Mutating a nanobody against Pedobacter hemoglobin

The target is hemoglobin from Pedobacter, possibly a single domain of it: MNLNLKITLPEDFKILCDLFQVTPEEIINKFINRVSFPFYYSRPDGNERWATLFFLNEISEGNPSVQAELPLHEPFMDALAEVVFKHLDIGNKNVEKAELAGRMVMKKWHKHILAERKK

The starting nanobody (VHH), numbered sequentially like the target, is: QVQLVESGGGLVQAGGSLRLSCTASGRTDRIFEMAWFRQAPGKEREFLATVMISSGAAYYMDSVKGRFTISRDKGKNTVYLQMDSLKPEDTAVYYCTAFLFGGNRFPYWGQGTQVTVSS

Co-folded model of the target and the binder:
Amino acid sequence: MNLNLKITLPEDFKILCDLFQVTPEEIINKFINRVSFPFYYSRPDGNERWATLFFLNEISEGNPSVQAELPLHEPFMDALAEVVFKHLDIGNKNVEKAELAGRMVMKKWHKHILAERKK
Amino acid sequence: QVQLVESGGGLVQAGGSLRLSCTASGRTDRIFEMAWFRQAPGKEREFLATVMISSGAAYYMDSVKGRFTISRDKGKNTVYLQMDSLKPEDTAVYYCTAFLFGGNRFPYWGQGTQVTVSS
């Protein structure tokens, strides 16, 4: 999804980027590209899971609607993990193929939840 | 808040077996995945296996595949690591970890349990 967003960069963040010689765009893109269950499950050692865990923490804290809907999400999370794990097991541990398989589950998950909310 | 307690470590002869347990307490309803790692002296922590709590879907690193089995008991908030055909190279402190909705941005860790395999 391509969106034009206007974000006011906090001064502390701009300074930190300058100090370590990275652009705000680079760091923001690294984060949003790593918020992904397919990315998460294809890297089971946990070293690259930090962005998704941060996202899950921020959306779950004090949000009753997320907690109420967890039973609807669990079967899809399970199916996603199974598909990704299977591709890691059977194949040549091709992370990209495992992620693609996970993304197919993400599409089904998305479609199903949106349909449930319209009822 | 989740606490993890590992148990079942000890001294065993090469070729022997051990079964490790990890019991979670606290906000365990938020746990969706648990995993085992190990760390030998002077080495980096090594991921071994992971299991989805709801479905039991699991993944193993090649170094332990076929020798180790991860399993869970949903009713007791407990995961197990059955370790068969143990080798001196398996000597390490074994750690359990958990991944949660709305937990810490980093995984929770237990205190570890020592496994020593003698030749």
């Amino acid at each position: 999804m391509n969106l034009n967003l206007k974000i006011t960069l906090p001064e502390d963040f701009k300074i930190l980027c300058d100090l370590f010689q990275v652009t705000p765009e680079e760091i923001i893109n690294k984060f949003i590209n790593r918020v992904s269950f397919p990315f998460y499950y294809s890297r089971p050692d946990g070293n690259e899971r930090w962005a998704t865990l941060f996202f899950l923490n921020e959306i779950s804290e004090g949000n009753p609607s997320v907690q109420a809907e967890l039973p609807l999400h669990e079967p899809f999370m399970d199916a996603l993990a199974e598909v990704v794990f299977k591709h890691l097991d059977i194949g040549n541990k091709n992370v990209e193929k495992a992620e693609l398989a996970g993304r197919m589950v993400m599409k089904k998950w998305h479609k199903h939840i949106l349909a449930e909310r319209k009822k | 808040q989740v606490q993890l307690v590992e148990s079942g470590g000890g001294l065993v002869q090469a070729g022997g077996s051990l079964r490790l347990s990890c019991t979670a307490s606290g906000r365990t309803d938020r746990i969706f995945e648990m995993a085992w790692f190990r760390q030998a002296p002077g080495k980096e922590r090594e991921f071994l296996a992971t299991v989805m709590i709801s479905s039991g879907a699991a993944y193993y690193m090649d170094s332990v595949k076929g020798r180790f089995t991860i399993s869970r008991d949903k009713g007791k908030n407990t995961v197990y690591l059955q370790m068969d055909s143990l080798k001196p190279e398996d000597t390490a402190v074994y750690y359990c970890t958990a991944f949660l909705f709305g937990g810490n941005r980093f995984p929770y860790w237990g205190q570890g349990t020592q496994v020593t395999v003698s030749s």

Every structure and every effect on binding here is a computed prediction, and none is measured.

The first design mutates the binder from R to S at position 105, in CDR3, and is predicted to bind more tightly. Both side chains rest against the target's F54, and the binder's F99 now also reaches the target's Y40. A long, charged side chain seems unnecessary beside this aromatic ring, and a small one may let the loop settle closer. This design becomes the running best.

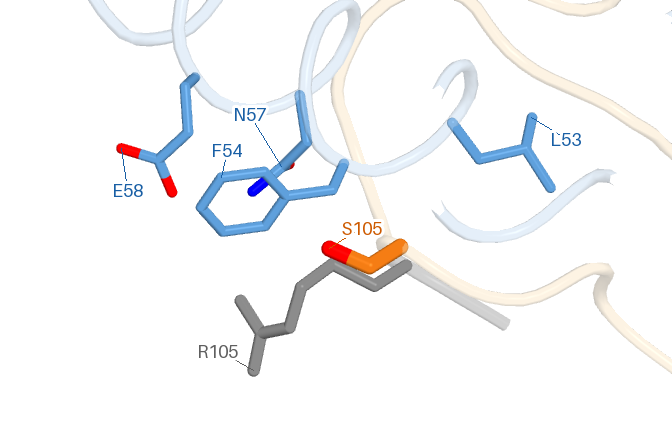
R to S at position 105 (old side chain gray, new one orange), with target residues L53, F54, N57 and E58 in blue. Each close-up shows one of several predicted models, with close polar atoms joined by dashes; a bond that most other predictions lack is treated as absent in the text.

Next come R to Y at position 30, in CDR1, and G to S at position 103, in CDR3. Predicted affinity decreases. Y30 keeps the arginine's hydrogen bond to the target's Q67 and adds contact with L70, while position 103 only grazes the target's N57 either way. These contacts do not explain the decline, and neither mutation can be blamed alone. Both are dropped.

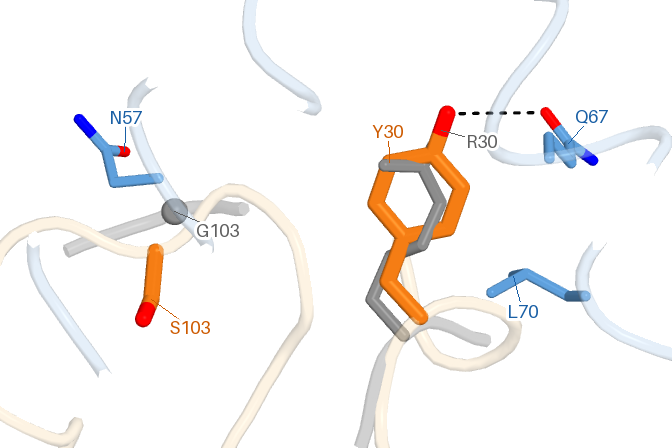
R to Y at position 30 and G to S at position 103, with target residues N57, Q67 and L70.

Two CDR2 mutations, S to T at position 55 and A to M at position 57, are together predicted to destabilize the complex. T55 lies against the target's D78 as the serine did, and M57 extends from the target's E82 to F85. Elsewhere, the binder's F99 loses the target's Y40. The added bulk may shift the binder a little, though the two effects cannot be separated. The running best stays.

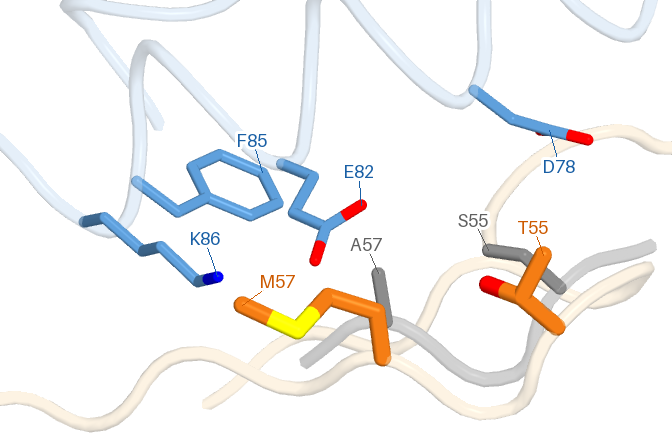
S to T at position 55 and A to M at position 57, with target residues D78, E82, F85 and K86.

A design with R to Y at position 27 and E to G at position 33, both in CDR1, is predicted to bind far worse. The binder can no longer be placed reliably on the target. R27 had no consistent contact, whereas E33 made a hydrogen bond to the target's Y40 and a salt bridge with its R49. Losing the carboxylate is the likelier cause, although this pair does not isolate it. Neither mutation is kept.

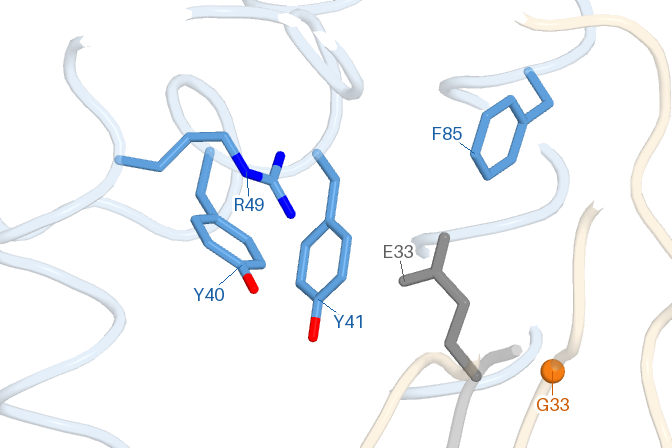
E to G at position 33, with target residues Y40, Y41, R49 and F85.

P to L at position 107, in CDR3, is predicted to be damaging. Both residues only brush the target's L53. The binder's F106 gains contact with L53, but its F99 and S105 lose the target's Y40 and F54, respectively. The rigid proline probably helps hold the loop in shape, and it stays.

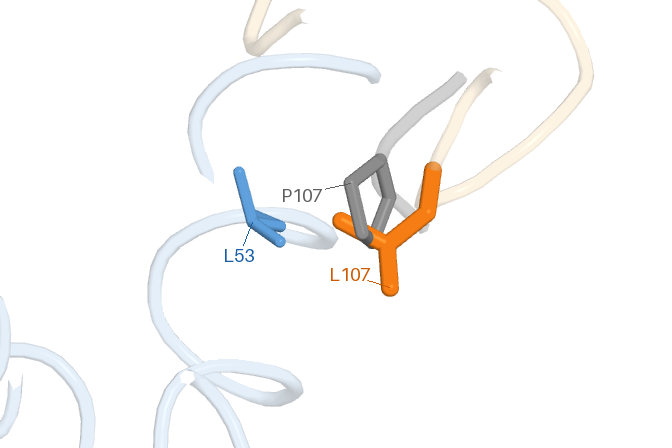
P to L at position 107, with target residue L53.

F to M at position 32, in CDR1, is predicted to be tolerated, with little net change. The phenylalanine touches the target's Y40, L56 and M77, while methionine keeps only M77. The binder also loses the hydrogen bond from E33 to the target's Y40 and the contact of F99 with L53. Its F101 picks up the target's V66, which may partly compensate. The running best keeps F32.

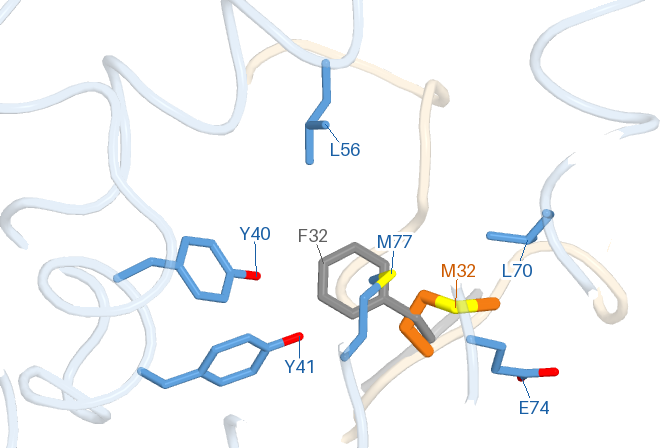
F to M at position 32, with target residues Y40, Y41, L56, L70, E74 and M77.

With M to Q at position 52, in CDR2, predicted affinity increases. Methionine sat against the target's Y41 and A81. Glutamine preserves those contacts and adds hydrogen bonds to the target's Y41 and D78, while the binder's S54 gains one to E74. An amide of similar length appears to fill the same space while satisfying polar groups that methionine cannot. This is the new running best.

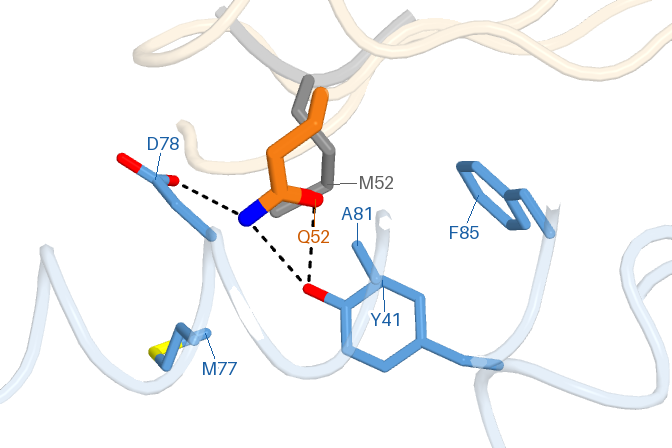
M to Q at position 52, with target residues Y41, M77, D78, A81 and F85.

The next design carries E to V at position 33 and is predicted to be severely damaging. Again no dependable binding geometry emerges. Valine can neither hydrogen bond to the target's Y40 nor pair with its R49. This time the mutation stands alone, which supports the idea that the binder's E33 anchors the interface. The glutamate stays.

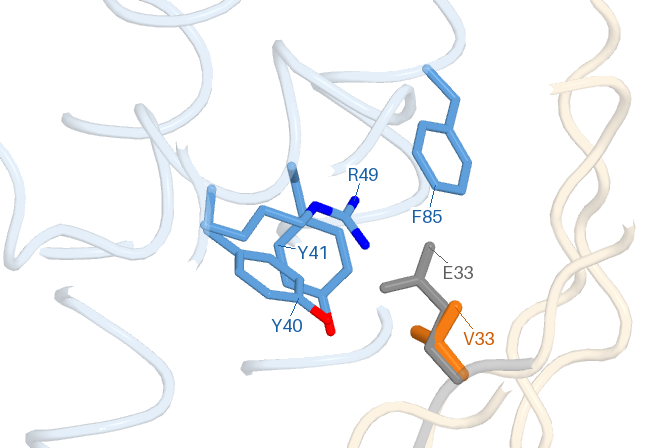
E to V at position 33, with the variant laid onto the earlier design's pose beside target residues Y40, Y41, R49 and F85.

S to D at position 54, in CDR2, is predicted to bind more weakly. The serine hydroxyl hydrogen bonds to the target's E74 and D78. Aspartate loses those bonds and puts a negative charge beside both carboxylates, so repulsion is a plausible cause. The mutation is dropped.

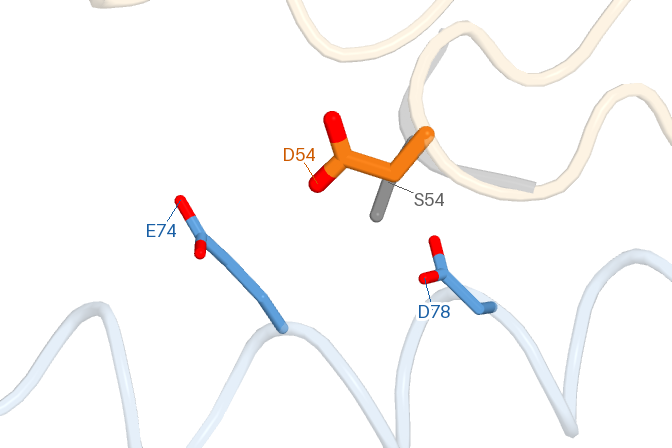
S to D at position 54, with target residues E74 and D78.

Y to I at position 59, in CDR2, combined with F to K at position 101, in CDR3, is predicted to destabilize the complex greatly. The binder slides into a different pose. Y59 had covered the target's P44, F85, L88 and D89 and hydrogen bonded to K93, while isoleucine sits by D78, A81, E82 and F85. F101 had met the target's hydrophobic L56, L70 and M77, while lysine meets L56 and N57. The binder's R30 trades the target's Q67 for N57, and its Q52 loses the bond to D78. Removing either ring could be responsible, and both are retained.

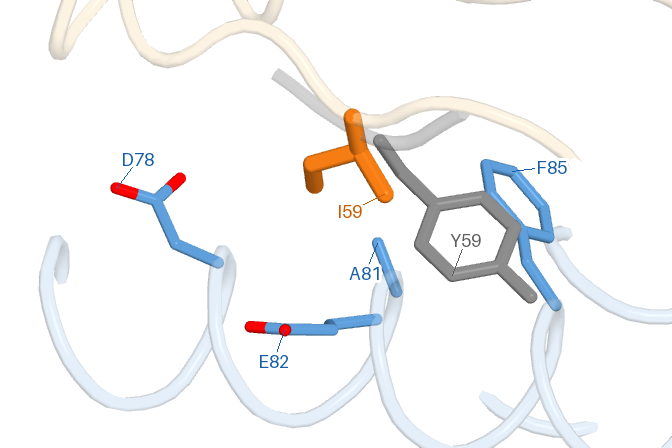
Y to I at position 59, with the old binder laid onto the new pose beside target residues D78, A81, E82 and F85.

For F to I at position 32, predicted affinity decreases. In the running best, the phenylalanine spans the target's Y40, Y41, L56 and M77, but isoleucine reaches only Y40. The binder's S54 also loses its bond to the target's E74, and F101 gaining V66 does not make up the difference. Since methionine was tolerated earlier, reach toward M77 may matter more than the ring itself. F32 remains.

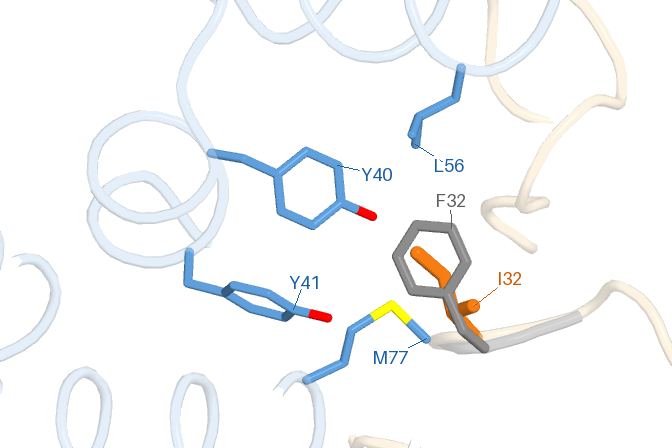
F to I at position 32, with target residues Y40, Y41, L56 and M77.

F to I at position 106, in CDR3, is predicted to be about neutral. The phenylalanine only skims the target's L53, and isoleucine makes no lasting contact, so there seems little to lose. The running best is unchanged.

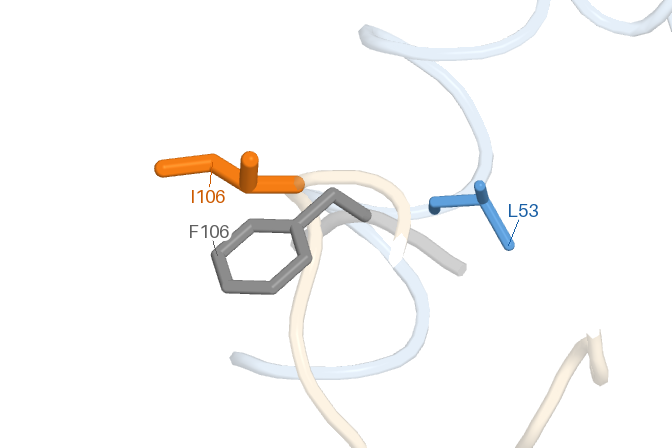
F to I at position 106, with target residue L53.

A design with S to R at position 54 is predicted to bind much more weakly. Arginine does form salt bridges with the target's E74 and D78, but the binder's Q52 loses its hydrogen bond to D78, and its F101 now contacts the target's S60 and V66. The large side chain may disturb the neighboring bonds and the fit. With aspartate also predicted to do worse, this site appears to prefer a small, neutral hydrogen bond donor, and serine stays.

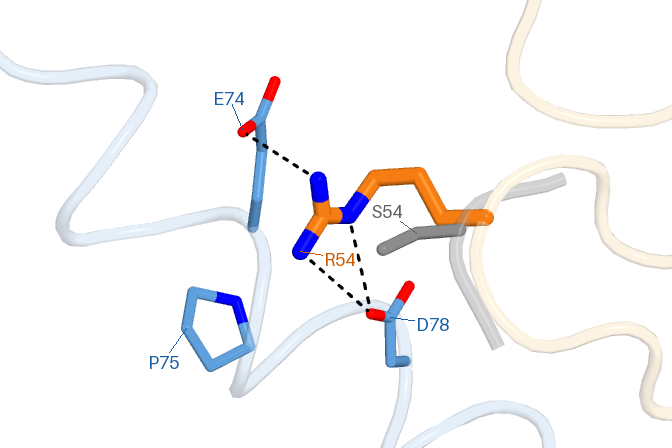
S to R at position 54, with target residues E74, P75 and D78.

G to S at position 103, now by itself, is predicted to be strongly damaging. The backbone hydrogen bond to the target's N57 survives, and the binder's G102 gains one to S60, while its S105 loses the target's F54. These changes hardly account for so large an effect. The loop may need a backbone shape that glycine adopts more easily, which could also bear on the earlier pair containing this mutation. G103 is kept.

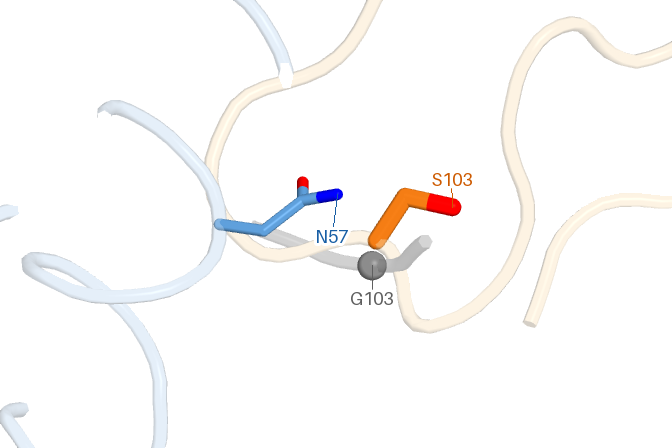
G to S at position 103, with target residue N57.

R to L at position 30 is predicted to be tolerated, leaving binding essentially level. The hydrogen bond to the target's Q67 gives way to glancing contact with Q67 and L70, suggesting that the bond contributes little. The running best keeps R30.

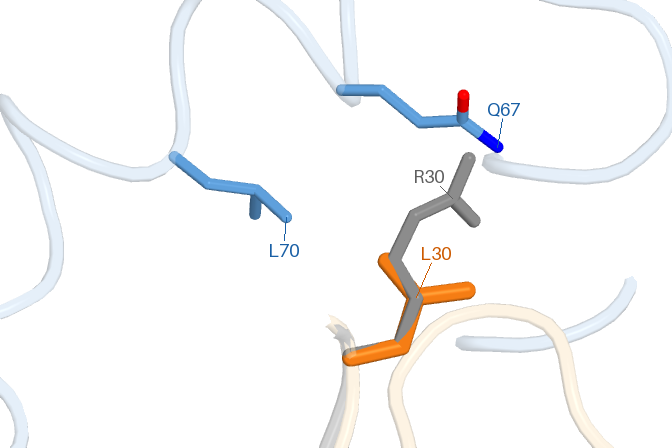
R to L at position 30, with target residues Q67 and L70.

With G to L at position 102, in CDR3, the design is predicted to bind worse. Glycine passes lightly over the target's L56, N57 and S60, whereas leucine leans on the target's I59. The new hydrophobic contact may not repay the crowding or lost flexibility in the loop. The mutation is set aside.

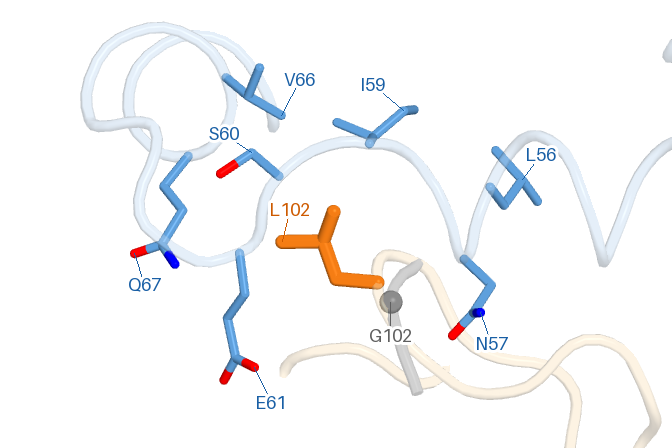
G to L at position 102, with target residues L56, N57, I59, S60, E61, V66 and Q67.

F to Y at position 99 and N to G at position 104, both in CDR3, are jointly predicted to be advantageous. Y99 keeps the ring's contacts with the target's Y40 and L53 and adds R49. N104 only brushed the target's L53 and N57, while G104 makes a backbone hydrogen bond to N57. The binder's F101 exchanges the target's M77 for V66. The extended ring and the more flexible backbone could each help, so the credit stays with the pair. Both enter the running best.

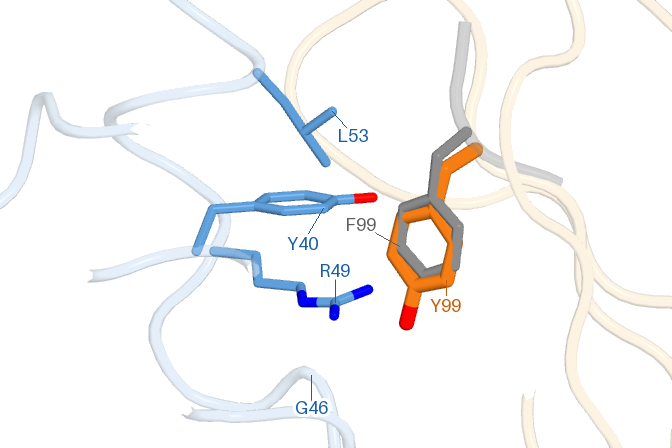
F to Y at position 99, with target residues Y40, G46, R49 and L53.

Y to F at position 59 is predicted to leave affinity about the same. The ring still lies against the target's P44, F85, L88, D89 and K93. The hydrogen bond to K93 goes, and the binder's F101 regains the target's M77. The ring, more than its hydroxyl, seems to do the work. The running best keeps Y59.

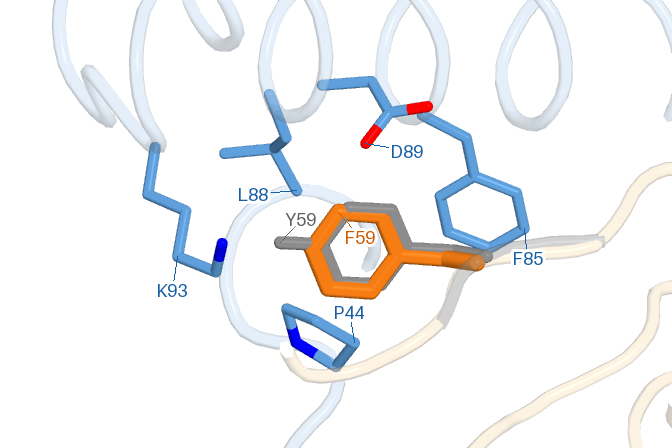
Y to F at position 59, with target residues P44, F85, L88, D89 and K93.

The best design overall carries M to Q at position 52, F to Y at position 99, N to G at position 104 and R to S at position 105. It is predicted to bind far better than the start, with a confidently modelled interface, and its sequence is: QVQLVESGGGLVQAGGSLRLSCTASGRTDRIFEMAWFRQAPGKEREFLATVQISSGAAYYMDSVKGRFTISRDKGKNTVYLQMDSLKPEDTAVYYCTAYLFGGGSFPYWGQGTQVTVSS

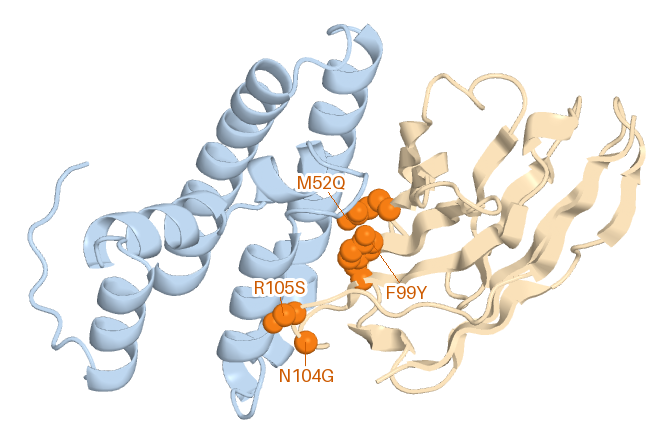
The whole final complex, with the target pale blue, the binder pale orange and the side chains that differ from the start as orange spheres.

For this target, the predictions favor a binder with glutamate at position 33 to engage the target's Y40 and R49. They favor neutral hydrogen bond donors in CDR2, with Q52 facing the target's Y41 and D78, and a small S54 facing E74 and D78. Hydrophobic contact comes from a ring at binder position 59 over the target's P44, F85 and L88, from F or M at position 32 reaching M77, and from F101 by L56, V66 and L70. In CDR3, the predictions favor glycines at 102 and 103, Y99 together with G104, a small residue at 105 and proline at 107. Binder positions 30 and 106 look more forgiving. The changes they disfavor are removing E33, placing either charge at 54, shortening 32 to isoleucine, enlarging 55 and 57 together, replacing the rings at 59 and 101 together, and adding side chains at 102 or 103.